# Side-chain changes in a minibinder against RuvC

The target is the Holliday junction resolvase RuvC from Alphaproteobacteria.

Target sequence: MRTTISPRRGLVIAIHPTSRGFGWVLFEAPGAIATWGVVDVSNYKEDKNRRALARIGKLLERYSPSVLILEDFEHKPARRGARIKRLCRAMLRLAAHRGIEVRVYPRAAVNACFRSVGAKTRHEIAQAVALHVDALRHMLPARRRLWDPEHPRMGLFQAAALAITYYTLAGAEEPP

Starting binder sequence: MSFFEFDNEFQKRFAATFKDLEALEKHREKLKEYIEENPGSLFGKIFENALKKLEKVIEAFKKKNQ

Backbone model:
Amino acid sequence: MRTTISPRRGLVIAIHPTSRGFGWVLFEAPGAIATWGVVDVSNYKEDKNRRALARIGKLLERYSPSVLILEDFEHKPARRGARIKRLCRAMLRLAAHRGIEVRVYPRAAVNACFRSVGAKTRHEIAQAVALHVDALRHMLPARRRLWDPEHPRMGLFQAAALAITYYTLAGAEEPP
Amino acid sequence: MSFFEFDNEFQKRFAATFKDLEALEKHREKLKEYIEENPGSLFGKIFENALKKLEKVIEAFKKKNQ
Repeated sequence: MRTTISPRRGLVIAIHPTSRGFGWVLFEAPGAIATWGVVDVSNYKEDKNRRALARIGKLLERYSPSVLILEDFEHKPARRGARIKRLCRAMLRLAAHRGIEVRVYPRAAVNACFRSVGAKTRHEIAQAVALHVDALRHMLPARRRLWDPEHPRMGLFQAAALAITYYTLAGAEEPP
Repeated sequence: MSFFEFDNEFQKRFAATFKDLEALEKHREKLKEYIEENPGSLFGKIFENALKKLEKVIEAFKKKNQ
């Protein structure tokens, strides 16, 4: 049992790499986002991982989260491109060097959380996040853009969904 | 292979994540807190659904310890 030391909430950061960069969300509690962002490094086709990792390192240094949440990139049947797997491995190393705990969740775990409330597709999950987290509401991409690929901001909502999955499945850590 | 075989994703994750009954009961109390802090919200509903599955895991643990 922990002693009588006053409770302190740790910050939880979730990061979701995408083809264009990554989305990230910093949570203080399940209903409380401290900040968030979308990073686009698509203009650096040969240096995407280096650029993304530099930005991630600055986030980890600035906010010092106690937990980093990622989608499980090594679990079967993971179908990630080699570049994204390399970025995720580098993020694990960076978190380990900083003493930041990492939790990973497969797509199935995230889907189970949101299917329980009727959100089945990627966009429906993003809608569910936007409805609950007012800070992200204005970032929800326009639906049904026939001429566009998936919006870069979808990584933001994937990161938020990962964080909620963490709180649902394993977020009961005692404060230091 | 495990004494705690579940076909539900929440139940499987809970059984794999928490090592003993005390840890499971701690998380149950956390989910209750999250639900109270998020009344009527979609995320609160996610936590409610997860809590129902967690109770089944706790029940199974208690039966095995009899």

All structures and effects on binding are computed predictions rather than measurements.

## 1. Arg13Gln and Leu42Val

How would binding shift if the starting binder took on Arg13Gln and Leu42Val?

Prediction: It would probably strengthen. In helix 1, Gln13 keeps arginine's contact with target Leu169 and adds target Tyr105 and Ala109. In helix 3, the shorter Val42 holds target Val117 but loses Ala128. Binder His27 also gains a hydrogen bond to the backbone of target Ala170, and binder Tyr34 reaches target Gly171. Neutral glutamine may suit its largely nonpolar surroundings better, but neither change is tested alone. Both enter the working design.

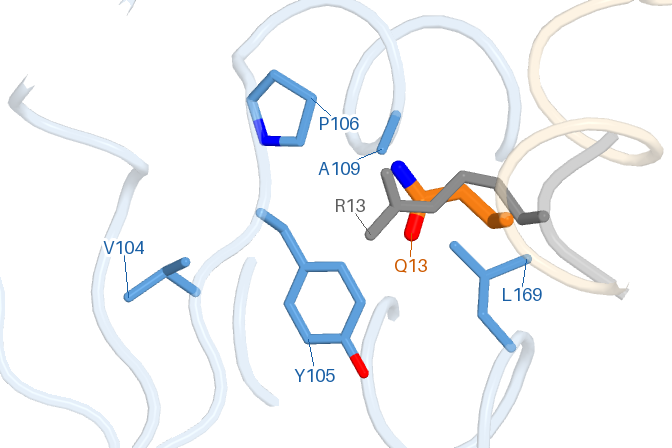
Arg13Gln, with the old side chain gray, the new one orange, and target residues including Tyr105, Ala109 and Leu169 blue. Only one of the repeated predictions is pictured each time, with dashes for its possible hydrogen bonds; only those that persist from model to model count as bonds in the text.

## 2. Phe10Trp and Phe43His

Do Phe10Trp and Phe43His make the working design a better or a worse binder?

Prediction: A far worse binder is expected. Phe10 in helix 1 lies against target Ala112, Cys113 and Leu169, and Phe43 in helix 3 nestles among target Phe114, Val129, His132, Val133 and Ile164. The mutant cannot be placed reliably, so its contacts are unknown. Tryptophan may be too bulky, or histidine too polar for its greasy site. Neither is kept.

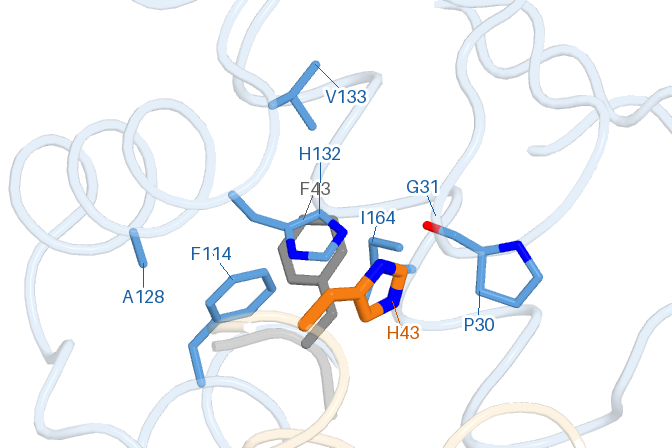
Phe43His overlaid on the earlier pose, near target Phe114, His132, Val133 and Ile164.

## 3. Phe14Leu

Would ordering Phe14Leu give a better binder than the working design?

Prediction: No, probably a much worse one. Leucine in helix 1 still touches target Leu169, as phenylalanine does. However, binder Glu9 loses target Ala109 and Ala112, and binder Phe10 also loses Ala112, although binder Lys30 gains target Ala172. The ring may help seat helix 1, and it stays.

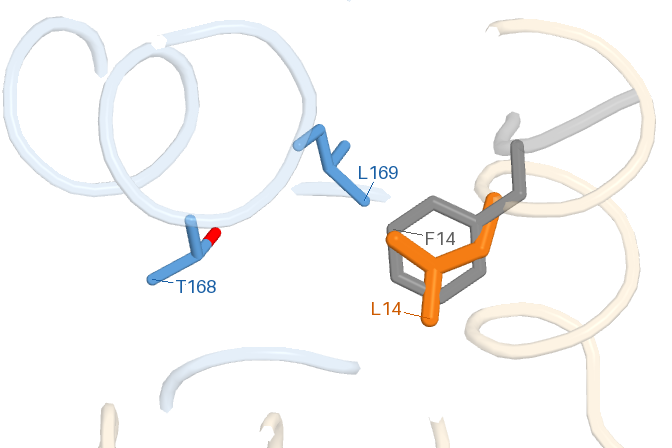
Phe14Leu beside target Thr168 and Leu169.

## 4. Tyr34Ile

Does Tyr34Ile make the binder stick better?

Prediction: No, modelled binding is far worse. Tyr34 in helix 2 spans target Arg9, Pro30, Tyr167 and Gly171 and hydrogen-bonds to the backbone of target Ala172. Isoleucine retains only Pro30, and binder Phe18, His27 and Leu31 lose contacts too. The site seems to reward tyrosine's reach and hydrogen bonding, so the change is dropped.

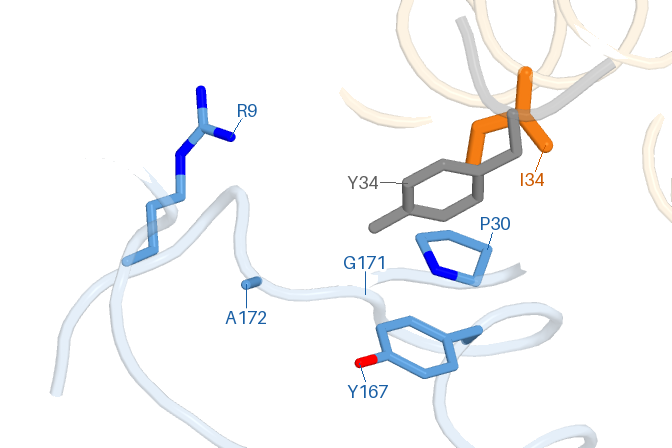
Tyr34Ile with target Arg9, Pro30, Tyr167, Gly171 and Ala172.

## 5. Phe18Met

What happens to binding if the binder takes on Phe18Met?

Prediction: It likely weakens sharply. Phe18, in the loop after helix 1, rests on target Leu169 and Ala170. With methionine, no dependable arrangement of the complex emerges. A flexible chain may be a poor substitute for a rigid ring, even though both are hydrophobic. Phe18 remains.

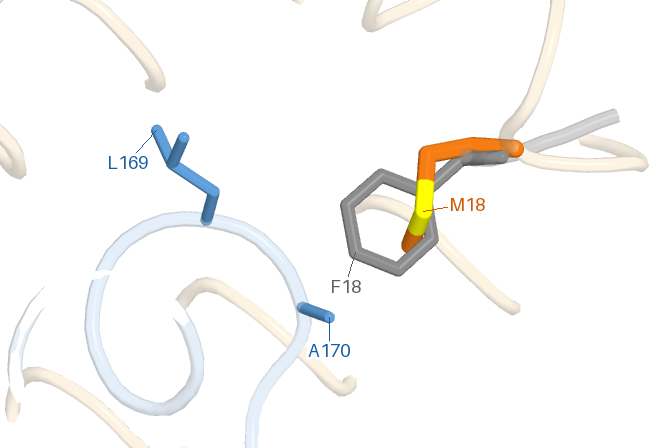
Phe18Met superimposed on the earlier pose, beside target Leu169 and Ala170.

## 6. Phe14Val

Is the binder better or worse with Phe14Val?

Prediction: Much worse, as modelled. Valine fails to hold phenylalanine's contact with target Leu169. Binder Phe10 also leaves target Ala112 and Cys113, and binder Tyr34 leaves target Gly171. Short and beta-branched, valine probably neither fills the space nor supports helix 1 well. It is discarded.

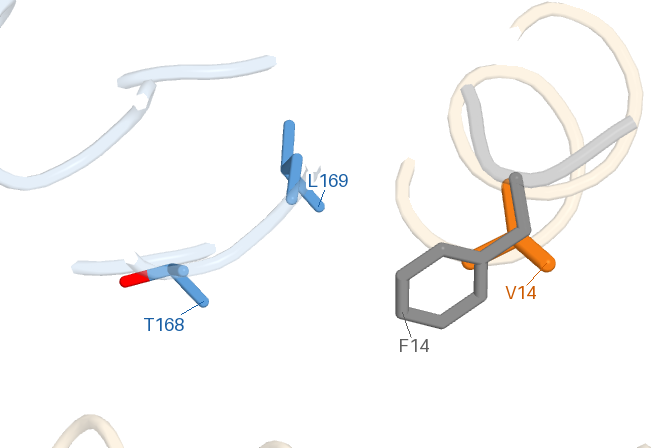
Phe14Val near target Thr168 and Leu169.

## 7. His27Ile and Phe47Asn

Would a mutant carrying His27Ile and Phe47Asn be a better one to order?

Prediction: No, it is expected to bind far worse. His27 in helix 2 touches target Leu169 and Ala170 and hydrogen-bonds to the target backbone at Thr168 and Ala170. Phe47 in helix 3 covers target Pro30, Tyr167 and Thr168. The mutant's placement is uncertain. Isoleucine's side chain cannot hydrogen-bond and asparagine offers little nonpolar surface, so either or both could be responsible. Neither carries forward.

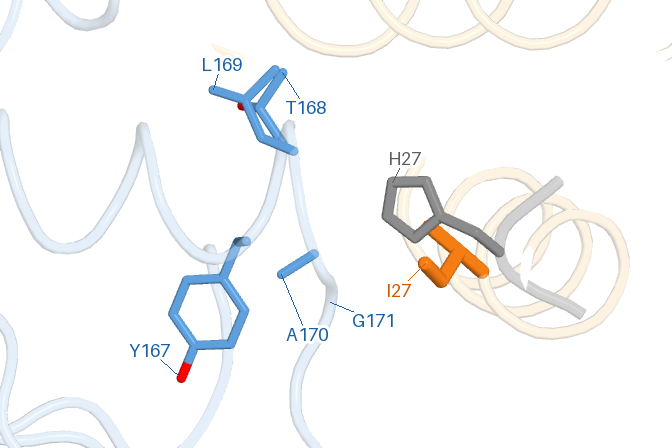
His27Ile laid onto the earlier pose, alongside target Tyr167 through Gly171.

## 8. Phe6Asp

Does Phe6Asp tighten the binder's hold on the target?

Prediction: Yes, computed binding improves. Phe6 in helix 1 has no lasting contact with the target, whereas aspartate meets target Ala112 and forms a salt bridge with target Arg115. A small polar residue may suit this spot better than an idle hydrophobic ring, though this mutant cannot show whether the charge matters. Asp6 joins the working design.

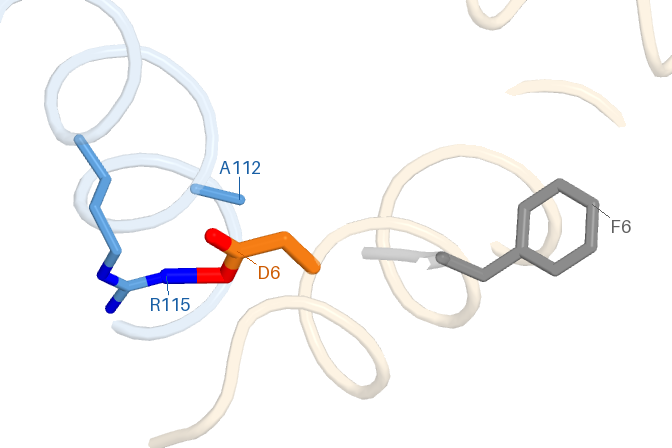
Phe6Asp with target Ala112 and Arg115, the old binder overlaid on the new pose.

## 9. Phe18Leu

How would binding respond to Phe18Leu?

Prediction: It would likely weaken greatly. Leucine lets go of target Leu169 and Ala170, and the binder shifts, with its Asp6, His27 and Tyr34 each losing a contact. Together with the methionine result, this suggests that the loop's aromatic ring helps position the binder. The working design keeps Phe18.

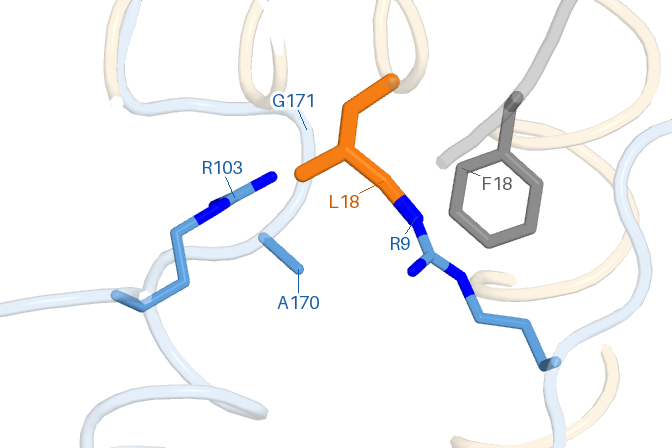
Phe18Leu with target Arg9, Arg103, Ala170 and Gly171, the old binder superimposed on the new pose.

## 10. Phe14Ala

Does Phe14Ala yield a better or a worse binder?

Prediction: Probably a far worse one. Alanine only grazes target Leu169. Binder Phe10 loses target Ala112 and binder Tyr34 loses target Gly171 and Ala172, although binder His27 gains packing against target Thr168. Every smaller residue tried here disturbs Phe10, which suggests that Phe14 braces its neighbour. The change is set aside.

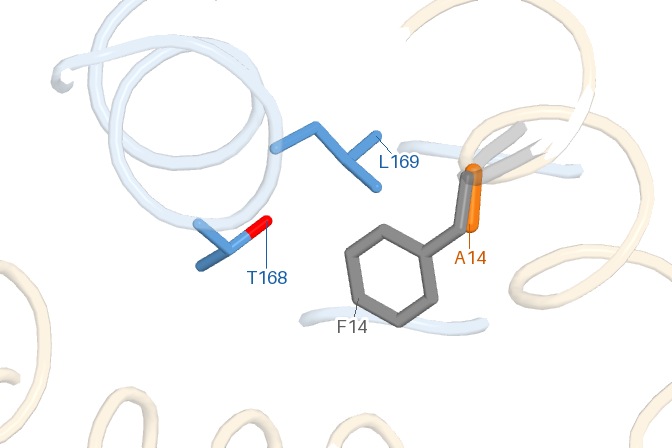
Phe14Ala next to target Thr168 and Leu169.

## 11. Ala50Val

Would ordering Ala50Val improve on the working design?

Prediction: No, expect a much worse binder. Ala50 in helix 3 just brushes target Thr168. Valine makes fuller contact, but binder Glu9 loses target Ala112, and binder His27 loses its hydrogen bond to target Ala170. Beta-branched bulk a turn from binder Phe47 may nudge the helices out of place. Ala50 stays.

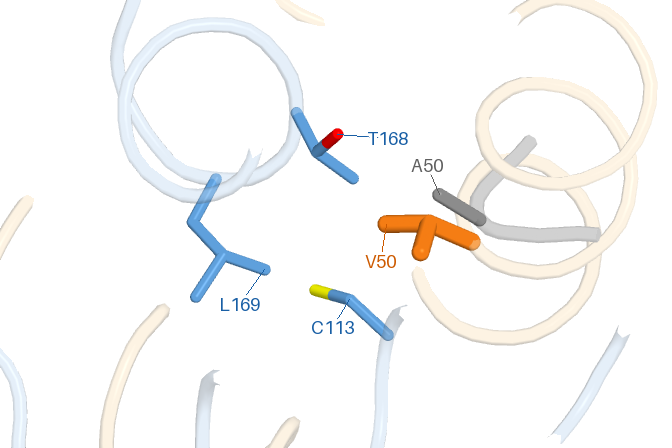
Ala50Val with target Cys113, Thr168 and Leu169.

## 12. Glu9Gly

Does the binder stick better with Glu9Gly?

Prediction: No, modelled binding is worse. Glu9 in helix 1 lies across target Ala108, Ala109 and Ala112. Glycine gives up these contacts, binder Phe4 takes them over, and binder Asp6 parts from target Ala112 and Arg115. Glycine's flexibility and missing side chain may unsettle this end of the helix. Glu9 is retained.

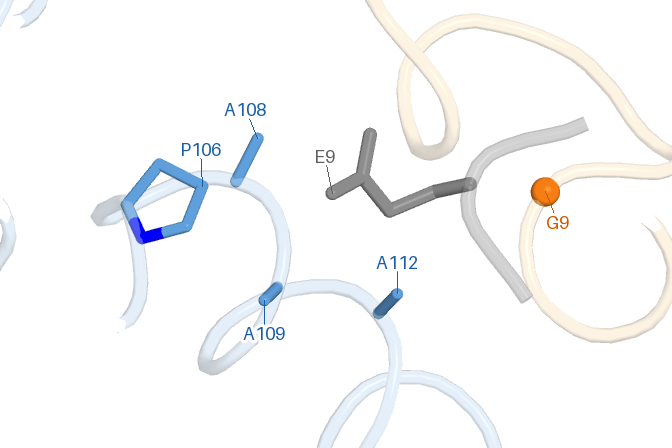
Glu9Gly near target Pro106, Ala108, Ala109 and Ala112.

## 13. Glu37Gln

How would binding shift with Glu37Gln?

Prediction: It would probably hardly shift. Glu37 in helix 2 only skims target Arg9 and Pro30 in the working design, and glutamine makes no persistent contact. The charge seems to contribute little. The working design is unchanged.

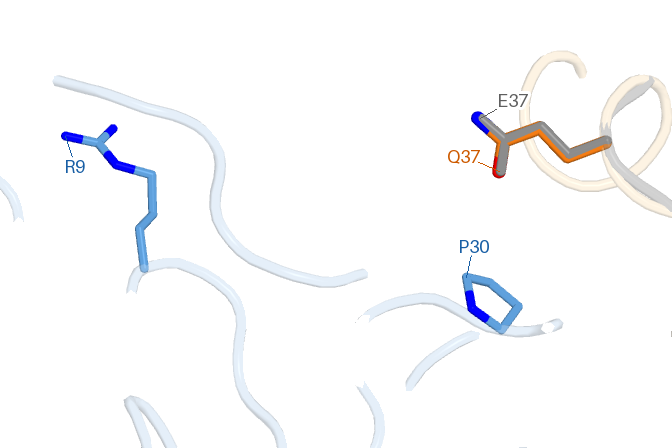
Glu37Gln beside target Arg9 and Pro30.

## 14. Phe10Met and Glu37Pro

Do Phe10Met and Glu37Pro leave the binder better or worse?

Prediction: Neither; computed binding stays comparable. Met10 holds target Ala112 and Cys113 but loses Leu169, while Pro37 gives up glutamate's faint contacts. Binder Asp6 loses target Ala112, and binder Asn38 and Ser41 lose target His132. In this pairing, methionine apparently supplies enough hydrophobic surface. Neither change is adopted.

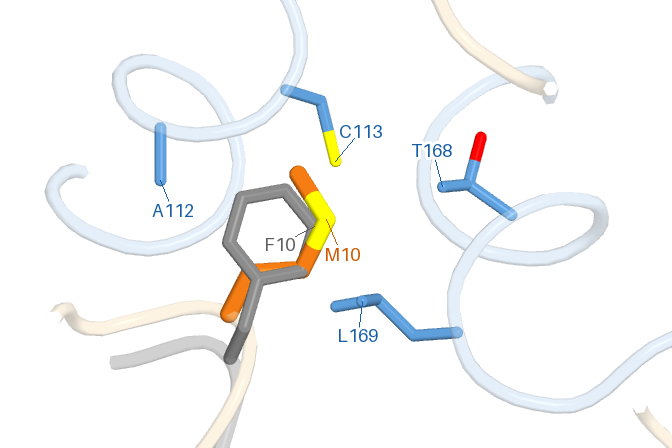
Phe10Met with target Ala112, Cys113, Thr168 and Leu169.

## 15. Phe47Leu and Ala50Pro

Would ordering Phe47Leu with Ala50Pro give a better binder?

Prediction: No, likely an equivalent one. Leu47 loses target Pro30 and Tyr167 but keeps Thr168, which Pro50 also meets. Binder Glu9, His27 and Leu31 lose contacts, while binder Gln13, Lys19 and Val42 gain target Tyr105, Pro176 and His132, respectively. Proline usually disrupts helices, and the contacts do not clearly explain why this pair fares better than Ala50Val. The pair is not kept.

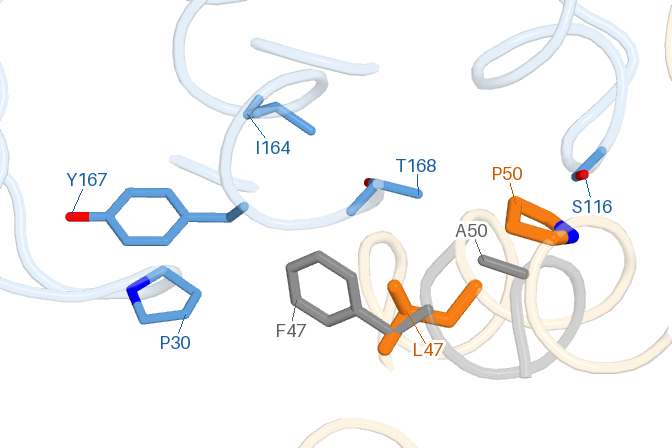
Phe47Leu and Ala50Pro near target Pro30, Tyr167 and Thr168.

## 16. Asp6Asn

Does Asp6Asn help the binder stick?

Prediction: No, modelled binding stays roughly where it is. Asparagine keeps the contact with target Ala112 but loses target Arg115, salt bridge included. The benefit of replacing Phe6 therefore seems to come from a small polar side chain more than from charge. Asp6 stays.

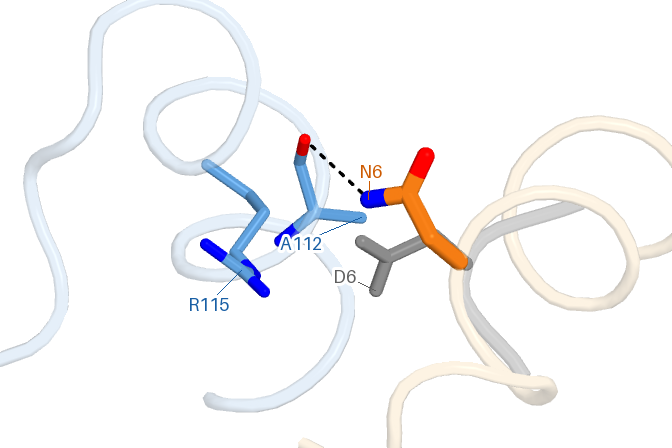
Asp6Asn beside target Ala112 and Arg115.

## What the target wants

The best design carries Phe6Asp, Arg13Gln and Leu42Val. Its interface is modelled with confidence, and it is predicted to bind far better than the start.

Final binder sequence: MSFFEDDNEFQKQFAATFKDLEALEKHREKLKEYIEENPGSVFGKIFENALKKLEKVIEAFKKKNQ

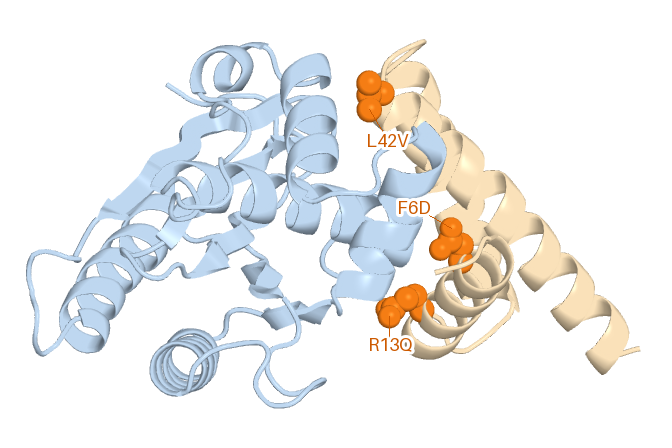
The final complex, with the target pale blue, the binder pale orange and the changed side chains as orange spheres.

The predictions favor aromatic side chains around the target stretch from Tyr167 to Ala172. Binder Phe14, Phe18 and Tyr34 have the clearest support, since every replacement tried costs heavily. Binder His27 adds hydrogen bonds to the backbone there, while binder Phe43 and Ile46 cover the hydrophobic patch around target Phe114, though no mutant isolates their roles.

Elsewhere on the binder, the predictions favor a small polar residue at 6, glutamate over glycine at 9, and Gln13 paired with Val42. Position 37 appears permissive, and the hydrophobic Met10 and Leu47 are tolerated in the pairs tested. They argue against nonaromatic replacements at 14, 18 and 34, valine at 50, Trp10 with His43, and Ile27 with Asn47.